An aspartate in a loop of 2-C-methyl-D-erythritol 2,4-cyclodiphosphate synthase lies amid the surface covered by a 115-residue nanobody. In the trials below, mutations in this binder are compared with the best design so far, called the reference. Structures and outcomes alike come from computation, not experiment.

Target sequence: MRDGDVGERGAEDYFPSGEFQESATSTKIPCEPAMRIGHGYDIHKMLPRDEPEGWGKCTPQPAVIGGVAFEDFPLGVVAHSDGDVVYHSTTDAILGALGLPDIGQLFPDNDPRWRGANSEQFFDEAVRLMGLRGYRIGNVDVTIIAEKPRLAGRKADMKENIVRICDTIPARVNLKARTHEKLDSVGECRALECHVCVLLEKA

Starting nanobody: QVQLVESGGGLVQAGGSLRLSCAASGFTVRGNTTYWYRQAPGKEREWVAAILVRFGLTEYADSVKGRFTISRDNAKNTVYLQMNSLKPEDTAVYYCYVAGKEKYWGQGTQVTVSA

Computed backbone of the complex, before any changes:
Amino acid sequence: MRDGDVGERGAEDYFPSGEFQESATSTKIPCEPAMRIGHGYDIHKMLPRDEPEGWGKCTPQPAVIGGVAFEDFPLGVVAHSDGDVVYHSTTDAILGALGLPDIGQLFPDNDPRWRGANSEQFFDEAVRLMGLRGYRIGNVDVTIIAEKPRLAGRKADMKENIVRICDTIPARVNLKARTHEKLDSVGECRALECHVCVLLEKA
Amino acid sequence: QVQLVESGGGLVQAGGSLRLSCAASGFTVRGNTTYWYRQAPGKEREWVAAILVRFGLTEYADSVKGRFTISRDNAKNTVYLQMNSLKPEDTAVYYCYVAGKEKYWGQGTQVTVSA
């Protein structure tokens, strides 16, 4: 991967079709394993929603977590997109499992194709790319780490959103939430984070 | 307005067969993943089968795999659940379900399997 250019390349530049072009006369070695594993991680800063100056070029936006809006929560998430750590982490997990560049490289802030896109659009594109490679979700395991907002009553909706976007069944998606025990930035309500593990299987 | 209407339930002896229908309006079954769920008395609603339109796949809960078949007829805008080799533990209200922007459930159809 060329340094400096990764943010301007579209997802199609990383498809196996490049392999066919490069090796038109060579003996091919199969590179499509039956299972692929990926891990995604994301963390976003939180500030009061009415923070007048924000953080750099980003102002805090209402928290959206796993596609669920927390409209009454007084802190906002600082991001160029809607800052959905669950969708971002799940997107990155799928991209990683496919051997593709990360979400920031494939969907850079300055790409007019993705300008104004919400996190569901990135997630949906990762799922599309997975399907083009001949894979589907084997299972998804989500861990959300946040002191606030309170997530327990909204976890079912978050899971249903992931099931819908992945076009899978409920038994293949799990979603957990925990605090950071008041440690570090997440524990002090200055950030929230998410880890996702994904297994892909041949469709 | 999205509507899902199940039919085809009834009373059947163990080992028998039934075919459930889920007639859809307000969206197409060609473009939307559809699930069958069931709820036995005193139990939580559980997933039974799915027709996954994005990947062109069908999936089944382990308890029904090999006995039930989900299918669709795009011309009739209807999803089916063919239930063979029925057992008393299959007794439940069966629902079809679509999750799009909103969540849509059918009214349910009762299946009763006598010993």
């Amino acid at each position: 991967m060329r340094d400096g250019d990764v943010g301007e390349r579209g997802a199609e530049d990383y498809f196996p079709s490049g392999e066919f072009q490069e090796s038109a006369t060579s003996t091919k070695i199969p590179c499509e394993p039956a299972m692929r594993i990926g891990h995604g991680y994301d963390i976003h800063k939180m500030l009061p929603r009415d923070e007048p100056e924000g953080w750099g070029k980003c102002t805090p936006q209402p928290a959206v977590i796993g596609g669920v809006a927390f409209e009454d929560f007084p802190l906002g998430v600082v991001a160029h997109s809607d800052g959905d750590v669950v969708y971002h982490s799940t997107t990155d997990a799928i991209l990683g499992a496919l051997g593709l560049p990360d979400i920031g490289q494939l969907f850079p802030d300055n790409d007019p194709r993705w300008r104004g896109a919400n996190s569901e659009q990135f997630f949906d594109e990762a799922v599309r790319l997975m399907g083009l490679r001949g894979y589907r979700i084997g299972n998804v395991d989500v861990t959300i780490i946040a002191e606030k907002p309170r997530l327990a009553g909204r976890k079912a909706d978050m899971k249903e959103n992931i099931v819908r976007i992945c076009d899978t069944i409920p038994a293949r998606v799990n979603l957990k939430a925990r605090t950071h025990e008041k440690l570090d930035s997440v524990g002090e309500c200055r950030a929230l984070e998410c880890h996702v593990c994904v297994l892909l299987e041949k469709a | 307005q999205v509507q899902l209407v199940e039919s085809g339930g009834g009373l059947v002896q163990a080992g028998g067969s039934l075919r459930l229908s889920c007639a859809a309006s307000g969206f197409t079954v060609r473009g939307n993943t559809t699930y069958w769920y069931r709820q036995a008395p005193g139990k939580e609603r559980e997933w039974v089968a799915a027709i996954l339109v994005r990947f062109g796949l069908t999936e089944y809960a382990d308890s029904v795999k090999g006995r039930f078949t989900i299918s669709r007829d795009n011309a009739k805008n209807t999803v089916y659940l063919q239930m063979n080799s029925l057992k008393p533990e299959d007794t439940a209200v069966y629902y079809c379900y679509v999750a799009g922007k909103e969540k849509y459930w059918g009214q349910g159809t009762q299946v009763t399997v006598s010993a």

Numbering is sequential along each chain and follows no antibody scheme. The aspartate, target D167, hydrogen-bonds to binder T33 in CDR1 and to the backbone of R54 and F55 in CDR2. Further along the target loop, binder Y35 bonds to the backbone of T168, and framework W47 rests on I169 and P170. Salt bridges join binder E59 to target R136 and R172, and binder K103 to target D157 and E160.

The first trial makes F55→W in CDR2, and with it affinity is predicted to increase. The phenylalanine lies against target V127, M130, R136 and D167. Tryptophan keeps these neighbours, reaches G131 and hydrogen-bonds to the backbone of C166 and D167. Binder V53 gains a backbone bond to target D167, while binder R54 loses its bonds to the target backbone. The larger ring probably fills this partly nonpolar patch more completely. This design becomes the reference.

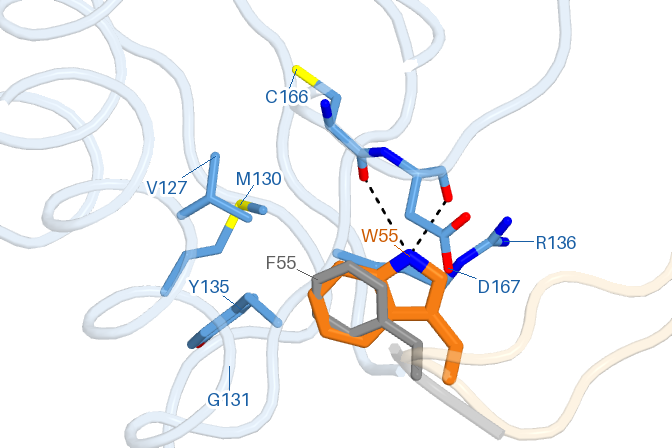
F55→W near target V127, M130, G131 and D167, with the old side chain gray, the new one orange and target residues blue. Only one of the repeated predictions is pictured each time, with dashes for its possible hydrogen bonds; the text counts only contacts that most of the models share.

In the second trial, T33→V/R54→I/E59→D is computed to be strongly negative for binding. Valine lacks the hydroxyl that bonds to target D167, isoleucine makes no lasting contact, and the shorter acid meets target A171 instead of pairing with R136 and R172. The binder shifts, and its Y35 and W47 lose their original contacts. The damage cannot be assigned to any single mutation.

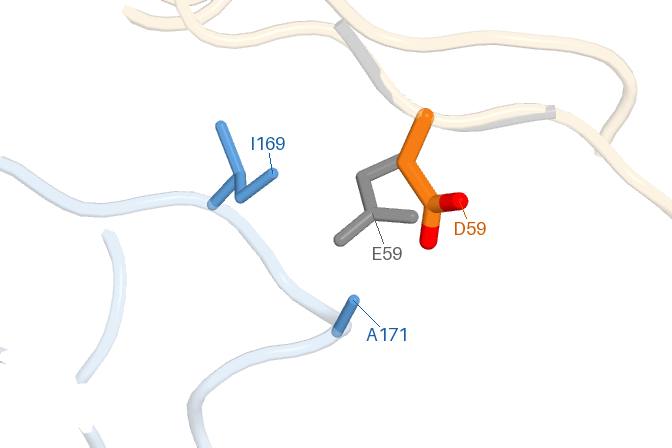
E59→D near target I169 and A171, with the old binder laid onto the new pose.

The third trial sets T58→L against the reference, and the two are predicted to be about equivalent. Although the pose shifts, neither side chain at this CDR2 position stays in touch with the target, which may explain the indifference. Threonine is retained.

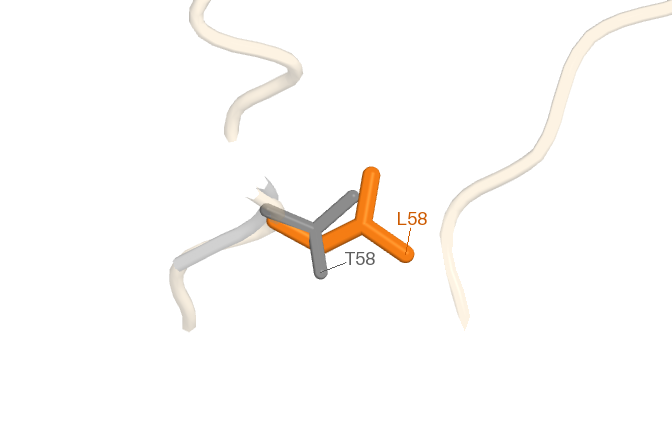
T58→L, with no target residue close enough to be drawn.

For T33→L, the fourth trial, modelled affinity shows a large decline. The hydrogen bond to target D167 gives way to glancing contacts with V163, T168, I169 and P170. As the binder moves, its Y35 and W47 release the target loop, and new contacts from its R54 and W55 do not compensate. Position 33 appears to need a small polar side chain, a reading that also fits the earlier valine.

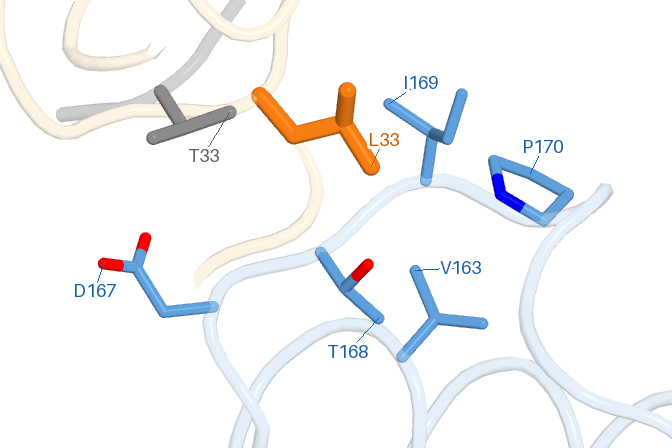
T33→L beside target V163 and D167 through P170.

Per the model, the fifth trial, T58→L/A99→S, probably leaves affinity about where it is. L58 again makes no stable contact. In CDR3, serine keeps alanine's packing on target R164 and adds a hydrogen bond to E160, which binder Y97 now also touches. The new bond may merely replace one to water. Neither mutation is kept.

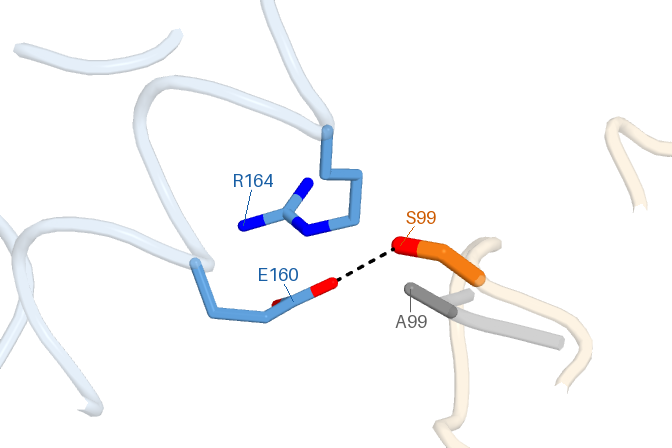
A99→S near target E160 and R164, with the old binder laid onto the new pose.

With G56→R/T58→L, the sixth trial, affinity is expected to decrease. Glycine 56 in CDR2 has no regular partner, and arginine only grazes target V6 and E8, while L58 remains unengaged. In the shifted pose, despite some gains elsewhere, binder W55 loses its bond to target C166, and binder E59 its salt bridge to target R172. Since T58→L alone is neutral, the arginine or the pairing is the likely cause.

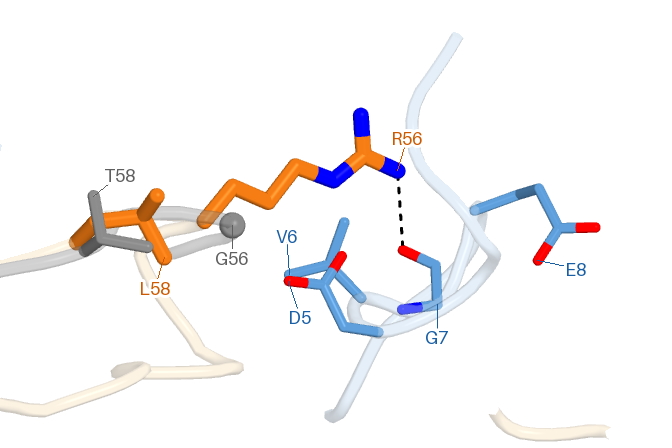
G56→R/T58→L near target D5 through E8, with the old binder laid onto the new pose.

The computed outcome of the seventh trial, L57→V/K103→Q, is essentially flat for binding. The shorter valine in CDR2 scarcely reaches target R136, on which leucine rests. In CDR3, neutral glutamine gives up the salt bridges to target D157 and E160 and settles against R164. Either those bridges contribute little or the changes offset each other. The reference stands.

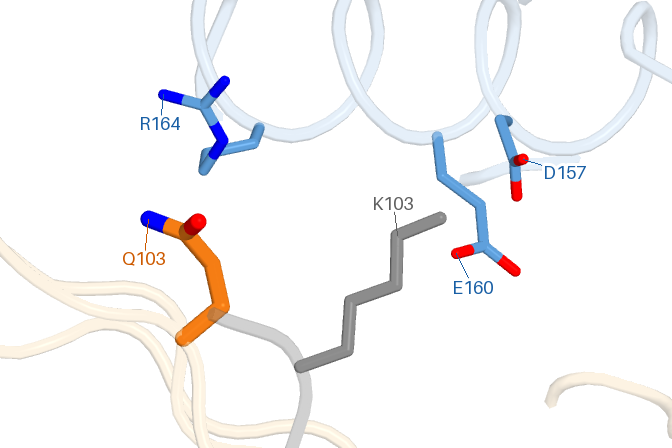
K103→Q among target D157, E160 and R164.

The eighth trial, Y35→F/L52→M/E59→Y, is predicted to bind far worse than the reference. Without a hydroxyl, F35 cannot bond to the backbone of target T168. M52 keeps target D167 and T168 but loses I169, and Y59 lies against target R136 and R172 with no charge to pair with them. Binder W55 also leaves target V127 and M130. The lost polar bonds are plausible causes, though none is tested alone.

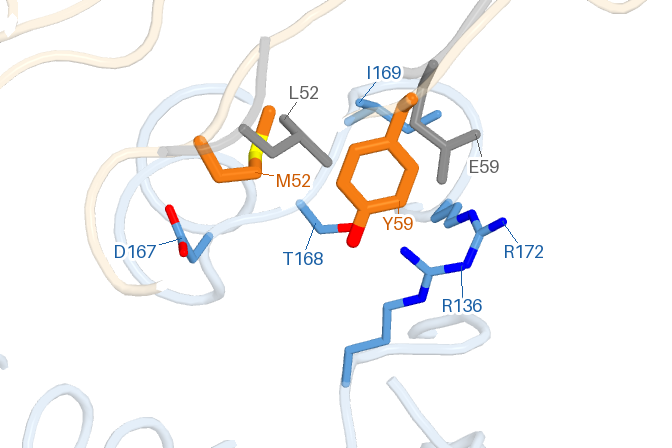
L52→M/E59→Y beside target R136, D167, T168, I169 and R172.

Modelled affinity in the ninth trial, V53→I/R54→L, falls steeply from the reference. Both CDR2 positions keep their backbone bonds to target D167, but residue 54 now packs on G131 instead of V127 and D167. The binder shifts, picking up target E8 and E12 while its W55 loses target V127 and M130. Those backbone bonds seem insufficient to hold the tryptophan in place.

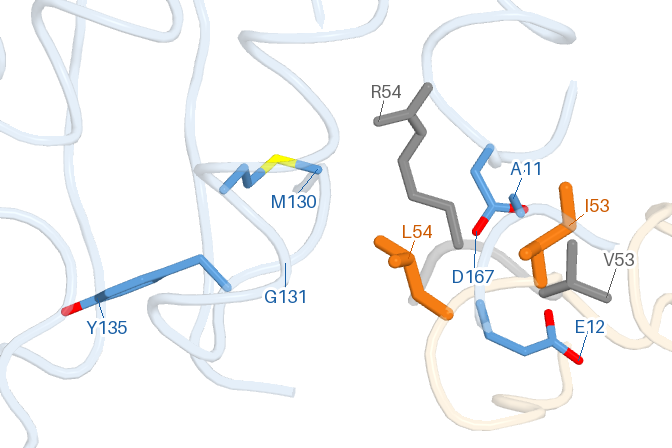
V53→I/R54→L near target M130, G131 and D167, with the old binder laid onto the new pose.

The tenth trial isolates A99→S, which according to the model probably does not alter affinity. Serine again bonds to target E160 while preserving the contact with R164. An extra hydrogen bond need not be a net gain, because both partners must first shed water. Alanine stays.

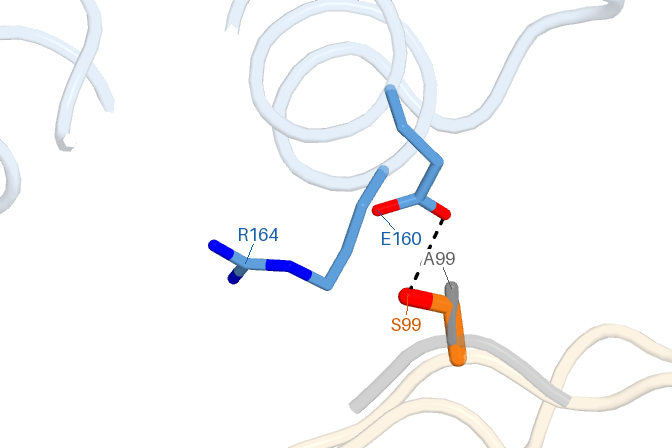
A99→S beside target E160 and R164.

In the eleventh trial, with W55→D/E59→D/G100→E, affinity is predicted to drop sharply. The variant cannot be placed reliably, so its contacts are unknown. It removes the ring covering target V127 and M130, shortens the acid serving R136 and R172, and replaces a CDR3 glycine whose backbone bonds to target R164. Any of these could contribute.

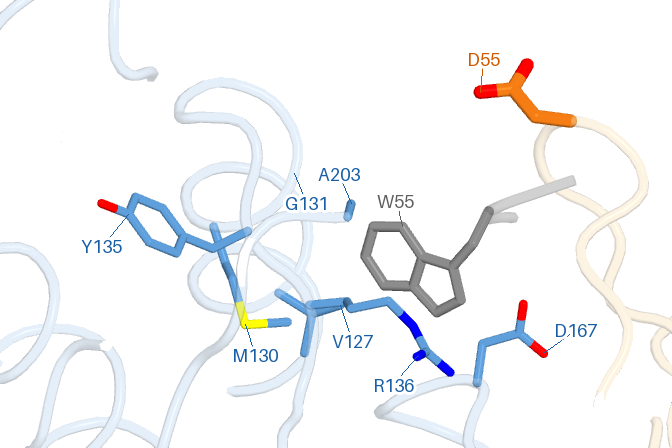
W55→D near target V127, M130, R136 and D167, with the variant laid onto the earlier design's pose.

Computed against the reference, the twelfth trial, G56→R/L57→V, is positive for binding. R56, like the glycine before it, has no persistent target contact, and V57 only brushes target R136, where leucine packs. The contacts do not explain the gain. Each mutation has appeared with another partner without benefit, so context seems to matter. Both join W55 in the new reference.

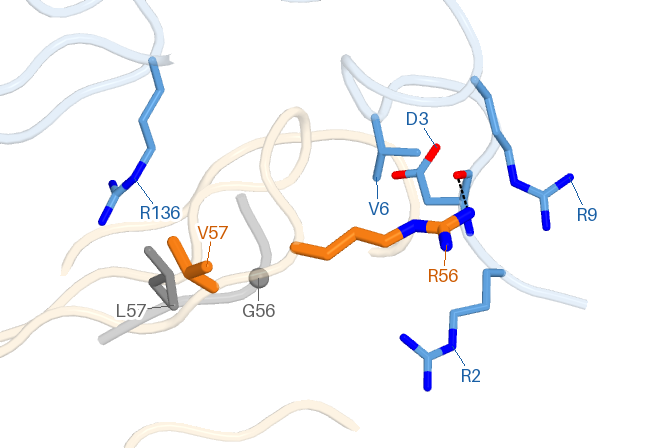
G56→R/L57→V with target R2, D3, V6, R9 and R136.

The thirteenth trial compares R54→Y with this reference, and predicted binding is worse. Tyrosine keeps the backbone bond and packing at target D167 but loses V127. The pose shifts, bringing binder W55 against target Y135 and A203. Together with the isoleucine and leucine variants, this suggests that a flexible, positive side chain suits the neighbourhood of the aspartate.

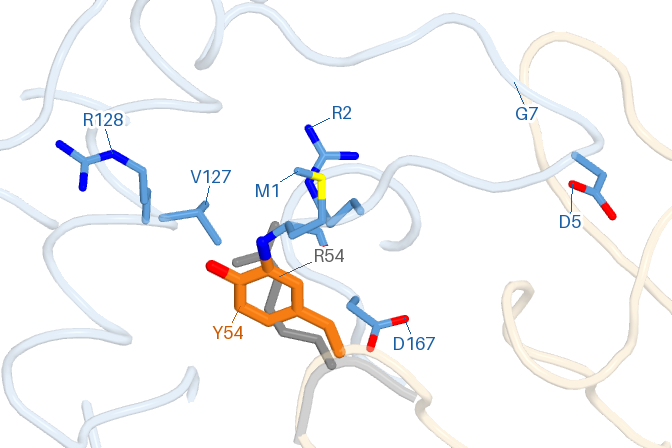
R54→Y near target V127, R128 and D167.

For Y35→T/K103→H, the fourteenth trial, the prediction is a decline in affinity. Tyrosine bonds to the backbone of target T168 and packs on I169, whereas the short threonine reaches neither. Histidine, mostly uncharged, still touches target E160 but forms no salt bridge, and the pose shifts. Either loss, or both, may be responsible.

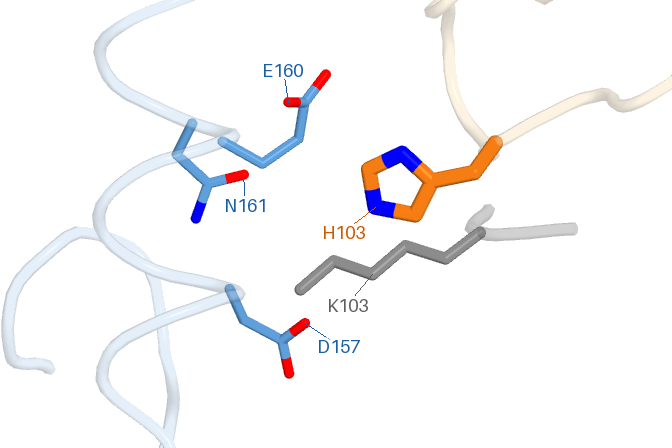
K103→H beside target D157, E160 and N161.

Per the model, the fifteenth trial, T33→P/L52→R/E59→Q, probably lowers affinity greatly. No dependable pose emerges, leaving only chemical inference. Proline cannot donate threonine's hydrogen bond to target D167, arginine brings charge where leucine packs on the target loop, and glutamine cannot form salt bridges with target R136 and R172.

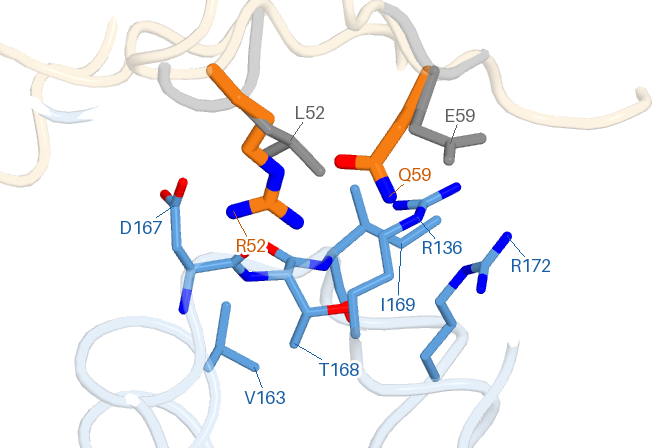
L52→R/E59→Q near target R136, D167, I169 and R172, with the variant laid onto the earlier design's pose.

With L52→I/G100→M/K103→R, the sixteenth trial, affinity is expected to increase. I52 holds target D167 and T168 but lets go of I169, and M100, like glycine, only skims target R164. Where lysine pairs with target E160, R103 packs on that residue, forms a salt bridge with D157 and hydrogen-bonds to N161 and the D157 backbone. Arginine's ability to engage several acceptors offers a plausible explanation, but its effect is not isolated. All three mutations are kept.

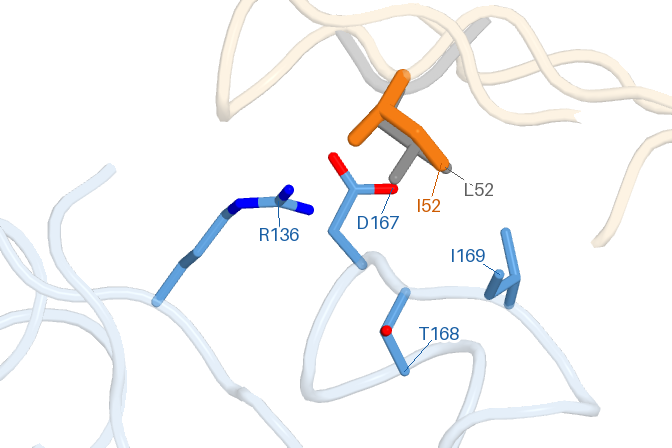
L52→I beside target R136, D167, T168 and I169.

The best design overall carries L52→I/F55→W/G56→R/L57→V/G100→M/K103→R and is predicted to bind far better than the start, with a confidently modelled interface.

Final nanobody: QVQLVESGGGLVQAGGSLRLSCAASGFTVRGNTTYWYRQAPGKEREWVAAIIVRWRVTEYADSVKGRFTISRDNAKNTVYLQMNSLKPEDTAVYYCYVAMKERYWGQGTQVTVSA

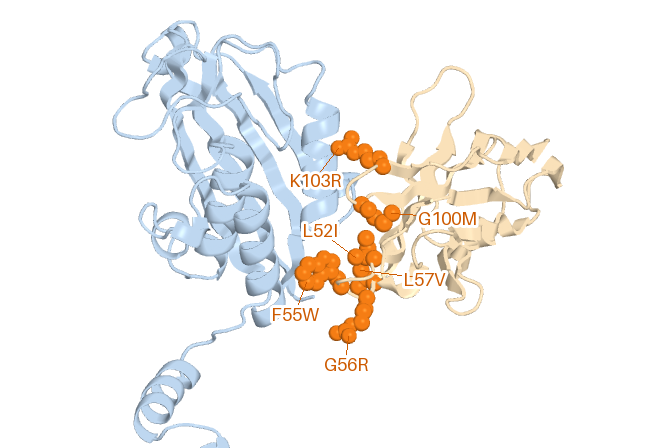
The whole final complex, with the target pale blue, the binder pale orange and side chains that differ from the start as orange spheres.

The predictions favor a binder that grips the target loop around D167 with a small hydroxyl side chain at position 33, tyrosine at 35, tryptophan at 47, a branched aliphatic residue at 52 and arginine at 54. They favor tryptophan at 55 to cover target V127, M130 and G131. Less directly, combined mutations support glutamate at 59 for target R136 and R172, and arginine at 103 for the helix bearing D157, E160 and N161. Leucine at 58 and serine at 99 offer no predicted advantage. The changes to avoid are nonpolar residues at 33, aliphatic or aromatic replacements at 54, and combinations that remove the tyrosine at 35, put an acid at 55, or shorten or neutralize the glutamate at 59.